A lysine in a surface loop stood out at this site on a Bet v I/Major latex protein domain-containing protein from Thalictroideae. The starting antibody Fv met it with acidic light-chain side chains, while the third heavy-chain binding loop, CDR-H3, lay against mostly nonpolar residues. All structures and binding effects described here were computed, not measured.

Target sequence: MAEQKQWKKWQAKLSAKLTGSSTDQIWPLLEDYCNIHKWLQVLDTCYHVEGSPDPGQPGCIRYCSGPAIPVDKDGDTIIWANEKLLIMDPVERYLSYEINENNTGFDNYVATIKVVPGDNDNQNGCEIEWSFVSNPIKGLTLENFVSYIRSNLDTMAKRMEVATQAV

Starting Fv: VH: QVQLVQSGAEVKKPGASVKVSCKAFGYTLTNYFLHWVRQAPGQGLEWVGWINPTNGETNYAQKFQGRVTMTRDTSISTAYMELSRLRSDDTAVYYCARLIQLFPIFDIWGQGTMVTVSS VL: DIQMTQSPSSVSASVGDRVTIACRASESIEDVLNWYQQRPGKAPQLLIYAADRLASGVPSRFSGSGSGTDFTLTINSLQPEDFATYYCQQMDVSPSTFGGGTKLEIK

The predicted pose of the binder on its target:
Amino acid sequence: MAEQKQWKKWQAKLSAKLTGSSTDQIWPLLEDYCNIHKWLQVLDTCYHVEGSPDPGQPGCIRYCSGPAIPVDKDGDTIIWANEKLLIMDPVERYLSYEINENNTGFDNYVATIKVVPGDNDNQNGCEIEWSFVSNPIKGLTLENFVSYIRSNLDTMAKRMEVATQAV
Amino acid sequence: QVQLVQSGAEVKKPGASVKVSCKAFGYTLTNYFLHWVRQAPGQGLEWVGWINPTNGETNYAQKFQGRVTMTRDTSISTAYMELSRLRSDDTAVYYCARLIQLFPIFDIWGQGTMVTVSS
Amino acid sequence: DIQMTQSPSSVSASVGDRVTIACRASESIEDVLNWYQQRPGKAPQLLIYAADRLASGVPSRFSGSGSGTDFTLTINSLQPEDFATYYCQQMDVSPSTFGGGTKLEIK
């Protein structure tokens, strides 16, 4: 193959199947923008950043952070990011957000999370689709990053399935 | 304080099995993949495999396929590695290690479990 | 699988010396390369990640460099506590693989 372009953005689309939870049950959990930490194993904290638009409105910023980990030589290594909502579409059941300020090396990262009805083998369930576009991140390859998103998506699907099936 | 605490040393005969435990303290076991790495006496580090404690998914190095089983019990924050049909060259210290996927590093290691296989 | 080759397998040095350890990957791993320090009888401890970033609590006399296939760990002004074995590790592709180790001994 010829030389690859030096500045090619990363992109991928991943999905997870939920077999006993409908789109109507799952979408509200994602729509509750500032509570994403309930569904992601990498986050301890999520809250609305004061001064940004109200939750659910484009421009809303959620501050997300995880537990301390010992990777920064200068001490406290809490991973954090400000995530700005770009689109919230409850009719088509998707949202898009970007990561702005962060200490993890995310660079021009934009994600779209969508809930769609299950296919022929899962007609009573749904799927969550997580797609992204990003510049490359130091210390990672695209394969590493896709694995990270896969892990987060699988946890989200499992936790949401449990939460909506507990009734 | 985050740590991984492993079960004590084991002495086994060839053909037996061993099950090593790794208990997580100070963090939620299901938040991170857990890897197993071994080190034969005087030798380097050899990757054995990983488990995703959230769903129990595993991945094993080819040389251990069919002999290793990794499991977890999230109710007691503990992961396990079982190695069957032991041979003398399975004598090693076995470590569990927590993966931080976003950096991809092993940031916390267990203290190690010596498994000695001898007649 | 990606083969990781460390050199030298051992080195003798004195306190205050500068020591350089090499690690070579059999194919490009970009910058997804870690270094671990292991003291006798202890588990490995993370020293450097992403080829050149120091882990928490690691003194600035340690540094890493390289990308692609060729990587270097450097210890400037060796201290008594630095006598240990050092391993490189690639985390680019499964299975993750380690170098054979470099034992740093007091001269």

Residues are numbered sequentially along each chain, not by an antibody scheme. The lysine was target K138, and its salt-bridge partners were light-chain D31 and D52.

## Heavy-chain D107→S

Heavy-chain D107, in CDR-H3, only grazed target I69 and P70. With serine there, the mutant was a far poorer predicted binder than the start. It could not be placed reliably on the target, so no new contacts could be read. Such light contact did not explain the loss, though the aspartate may have helped shape its own loop.

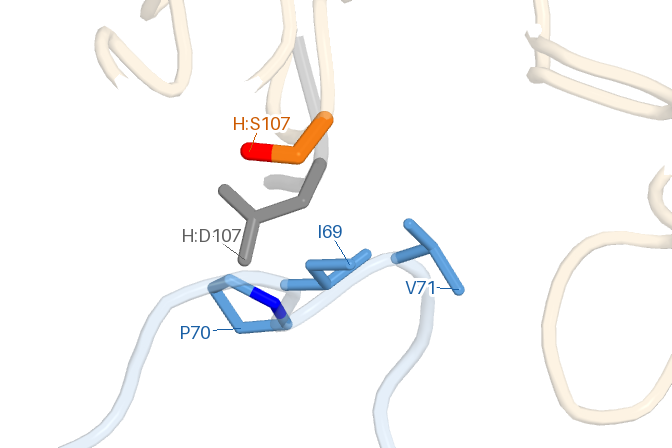
Heavy-chain D107→S, with the old side chain in gray, the new one in orange and target I69, P70 and V71 in blue. Here and below, any dashes link polar atoms that lie close in one sampled model; the text counts only contacts that most of the models share.

## Heavy-chain Q101→Y

In the starting CDR-H3, Q101 hydrogen-bonded to S147 and S151 on a target helix and rested against its Y148. Tyrosine made a much poorer predicted binder. The ring lay against target L140 and Y148 in a shifted pose. Contacts appeared elsewhere, but the glutamine's hydrogen bonds were gone, and heavy-chain L102 lost its hold on target F106 and Y148. The ring probably fitted badly where a slim amide had paired with serines.

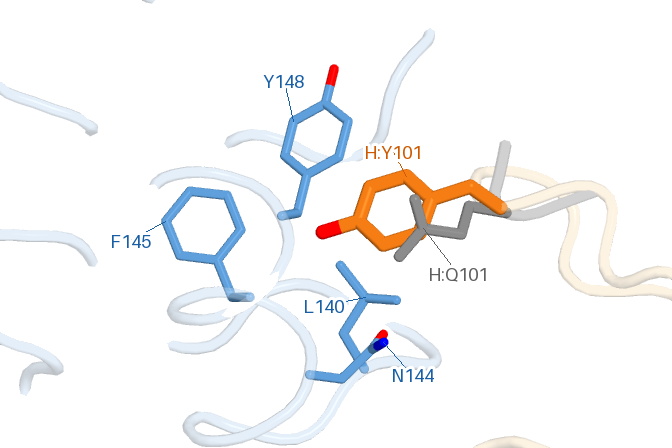
Heavy-chain Q101→Y near target L140, N144, F145 and Y148, with the old binder laid onto the new pose.

## Heavy-chain D107→V

The aspartate bordering target I69 and P70 was next replaced by a branched, nonpolar valine. This mutant was a far poorer predicted binder than the start and had no dependable pose. Since serine and valine both fared badly, the carboxylate itself may have mattered.

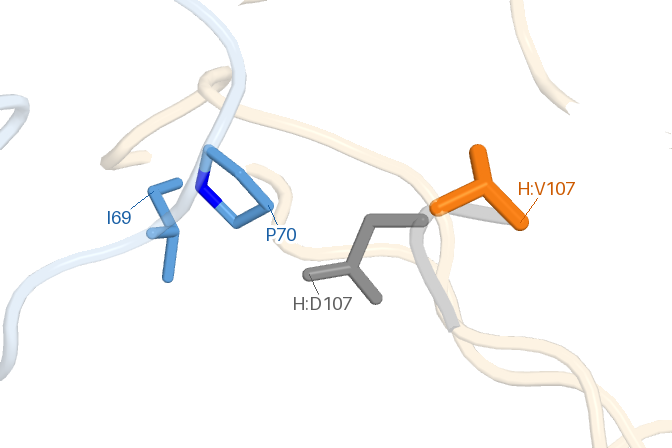
Heavy-chain D107→V laid onto the earlier design's pose, beside target I69 and P70.

## Heavy-chain F33→Y

Heavy-chain F33, in CDR-H1, leaned on target S151, and the replacement added a hydroxyl to its ring. The result was a far better predicted binder, which became the best design so far.

The tyrosine itself hardly reached S151. Elsewhere, heavy-chain F103 gained contact with target T104, and light-chain S56 gained a backbone hydrogen bond with target P70 and contact with G75, while heavy-chain I105 eased away from target V71. Local contacts did not explain the gain, which may have come from a small resettling of the interface.

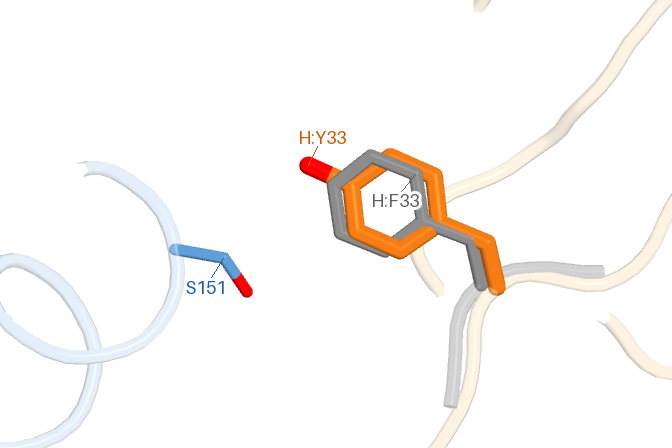
Heavy-chain F33→Y beside target S151.

## Heavy-chain N31→W

In the design carrying heavy-chain Y33, the nearby N31 touched Q41 in a target loop. Tryptophan turned this into a much poorer predicted binder. No trustworthy pose emerged, so crowding by the large indole ring remained only a guess.

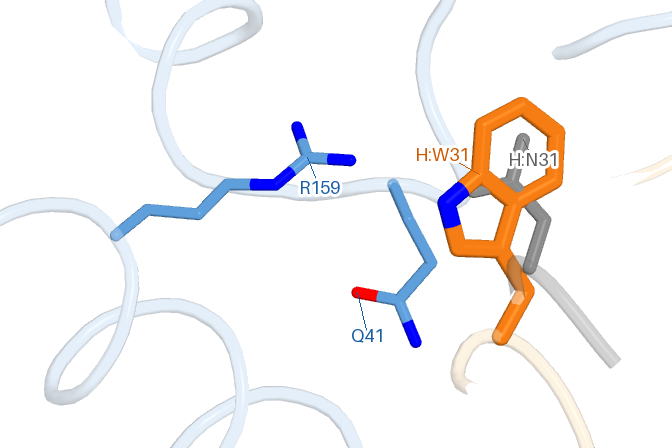
Heavy-chain N31→W with target Q41 and R159.

## Light-chain S56→D

Light-chain S56, in CDR-L2, nestled against P70, G75 and D76 of a target loop. Its backbone hydrogen-bonded to those of target P70 and D72, and it also bonded to D76. The aspartate mutant was a far poorer predicted binder than the best design so far. The new residue touched only target V71, and light-chain G57 lost its backbone bond with target K73. A negative charge was probably unwelcome beside the loop's aspartates, and the extra size may also have hurt.

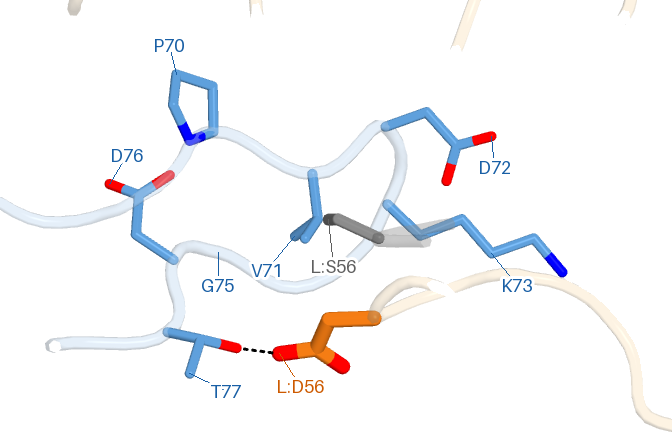
Light-chain S56→D with target P70, V71, D72, K73, G75, D76 and T77.

## Heavy-chain P104→V

Heavy-chain P104, in CDR-H3, sat against target L140. Valine gave a better predicted binder and was carried forward alongside heavy-chain Y33. It kept the L140 contact and also reached target N144, although heavy-chain F103 lost touch with target T104. The branched side chain may have covered this patch more fully, or removing the proline ring may have relaxed the loop.

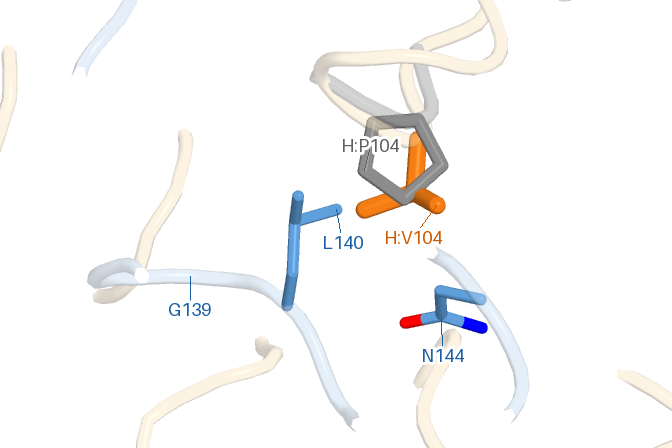
Heavy-chain P104→V with target G139, L140 and N144.

## Heavy-chain V104→T

The new valine, which touched target L140 and N144, was exchanged for threonine, similar in shape but bearing a hydroxyl. Predicted binding was essentially unchanged, and valine stayed. Threonine kept the N144 contact and traded packing against L140 for a hydrogen bond to the backbone of target G139. The trade appeared even, suggesting that a small branched shape mattered more than polarity.

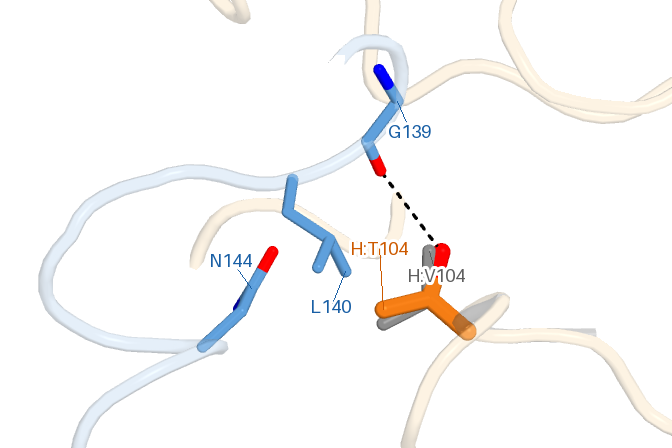
Heavy-chain V104→T with target G139, L140 and N144.

## Heavy-chain Q101→F

Heavy-chain Q101 still hydrogen-bonded to target S147 and S151 and lay against Y148. With phenylalanine, the mutant was a poorer predicted binder than the best design so far. The ring touched the same residues but could not supply the hydrogen bonds. Together with the tyrosine mutant, this suggested that aromatic packing was no substitute for the amide's polar pairing.

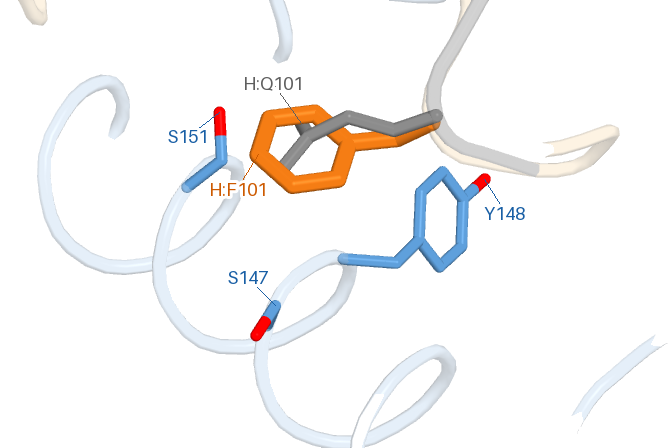
Heavy-chain Q101→F with target S147, Y148 and S151.

## Light-chain A50→Y

Light-chain A50, in CDR-L2, lay against target K138 and hydrogen-bonded to it through its own backbone. A far poorer predicted binder resulted from the tyrosine, and its placement on the target was uncertain. Where the backbone approached the lysine so closely, there was probably little room for a ring.

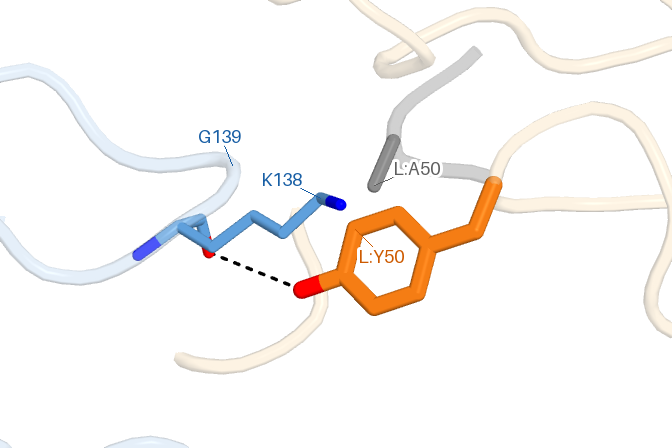
Light-chain A50→Y with target K138 and G139.

## Light-chain L54→N

Further along CDR-L2, L54 rested on target K73 and shared a backbone hydrogen bond with it. Asparagine made neither a better nor a poorer predicted binder, so leucine was retained. The new residue only skimmed target V71, D72 and K73, which implied that the leucine's contacts contributed little.

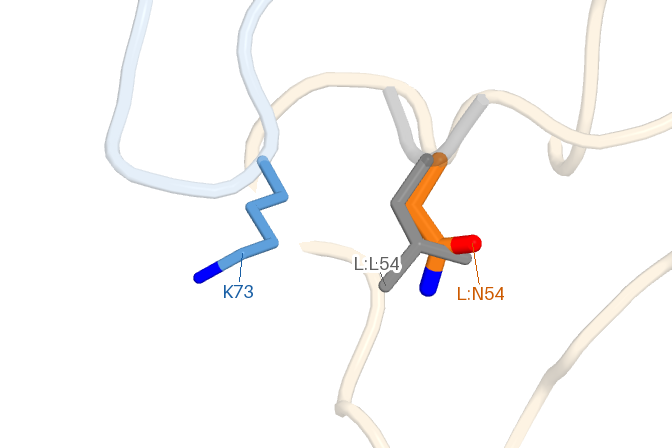
Light-chain L54→N beside target K73.

## Light-chain S56→L

Leucine replaced the serine that hydrogen-bonded to target P70, D72 and D76. This was a poorer predicted binder than the best design so far. Leucine touched target P70 and T77, but the serine's hydrogen bonds vanished, as did the one between light-chain G57 and target K73. A charged and a nonpolar replacement had now broken the same network, so the loop likely needed a small, neutral hydrogen-bonding partner.

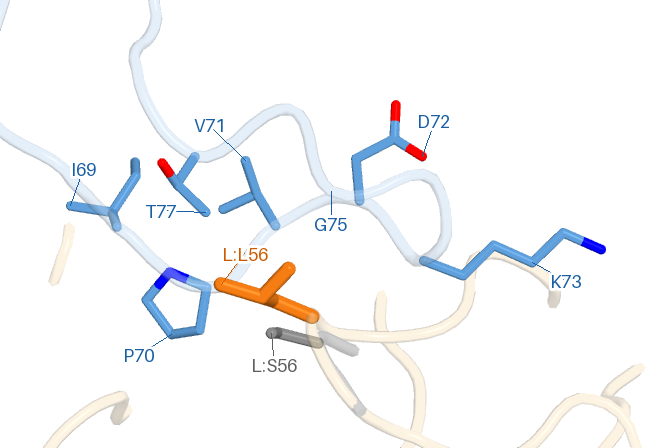
Light-chain S56→L with target I69, P70, V71, D72, K73, G75 and T77.

## Heavy-chain F103→Y / light-chain L54→Y / light-chain D92→A

These replacements came together. Heavy-chain F103 covered the nonpolar cluster of target I69, V71 and I79, light-chain L54 met target K73, and light-chain D92, in CDR-L3, touched target T141. The combination was a better predicted binder and became the best design so far.

Heavy-chain Y103 covered the same cluster, light-chain Y54 lay against K73 without the backbone bond, and light-chain A92 only brushed target T141, E143 and N144. Removing an acid near E143 may have eased repulsion, or either tyrosine may have fitted better, but no replacement could be credited alone.

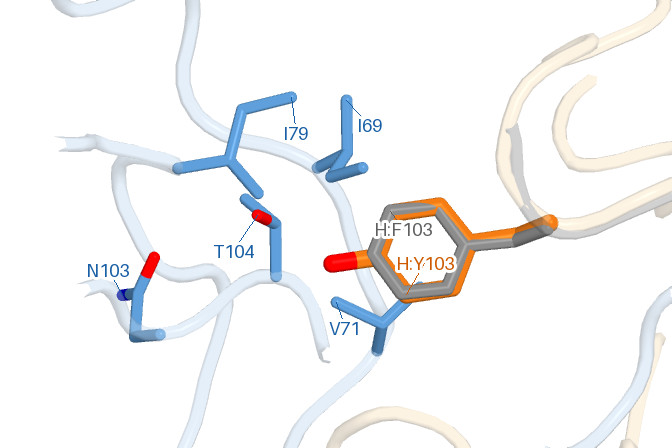
Heavy-chain F103→Y with target I69, V71, I79, N103 and T104.

## Heavy-chain I105→L

Heavy-chain I105, in CDR-H3, made only glancing contact with target V71. Its isomer leucine gave a comparable predicted binder and was not kept. The contact stayed just as faint, so the position of the branch probably mattered little.

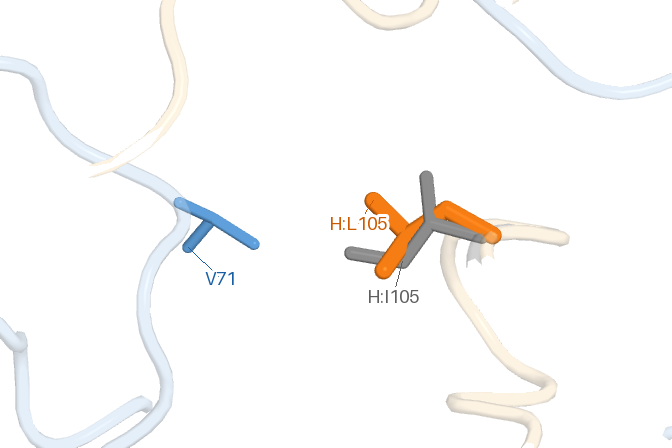
Heavy-chain I105→L beside target V71.

## What the predictions favored

The best design overall combined heavy-chain F33→Y/F103→Y/P104→V with light-chain L54→Y/D92→A. It was a far better predicted binder than the start, and its interface was modelled with confidence.

Final Fv: VH: QVQLVQSGAEVKKPGASVKVSCKAFGYTLTNYYLHWVRQAPGQGLEWVGWINPTNGETNYAQKFQGRVTMTRDTSISTAYMELSRLRSDDTAVYYCARLIQLYVIFDIWGQGTMVTVSS VL: DIQMTQSPSSVSASVGDRVTIACRASESIEDVLNWYQQRPGKAPQLLIYAADRYASGVPSRFSGSGSGTDFTLTINSLQPEDFATYYCQQMAVSPSTFGGGTKLEIK

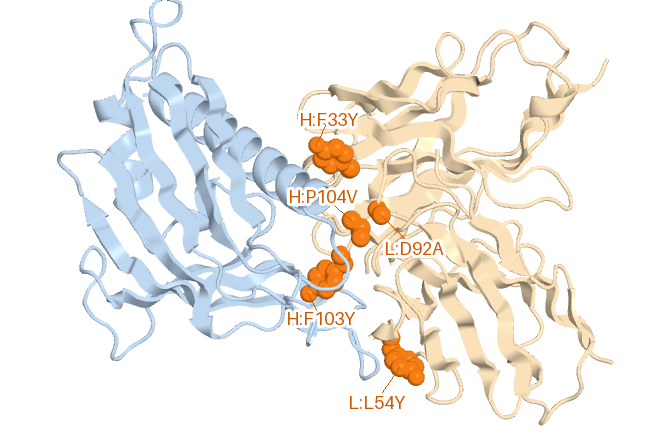
The whole final complex, with the target in pale blue, the binder in pale orange and the side chains that differ from the start as orange spheres.

The predictions favored a largely nonpolar CDR-H3, with heavy-chain I100 on target I69, an aromatic ring at 103 over target I69, V71 and I79, and L102 against target T104, F106, F145 and Y148. They also preferred glutamine at heavy-chain 101 to hydrogen-bond to the target helix, a small branched residue at 104, and tyrosine over phenylalanine at 33.

On the light chain, the favored design held target K138 with acidic D31 and D52 and a small A50, and used S56 to hydrogen-bond to the target loop from P70 to D76. Light-chain 54 and heavy-chain 105 tolerated the replacements tried. The predictions argued against large rings at heavy-chain 31 and 101 or light-chain 50, against an acid or a bulky residue at light-chain 56, and against giving up heavy-chain D107, however slight its contacts first looked.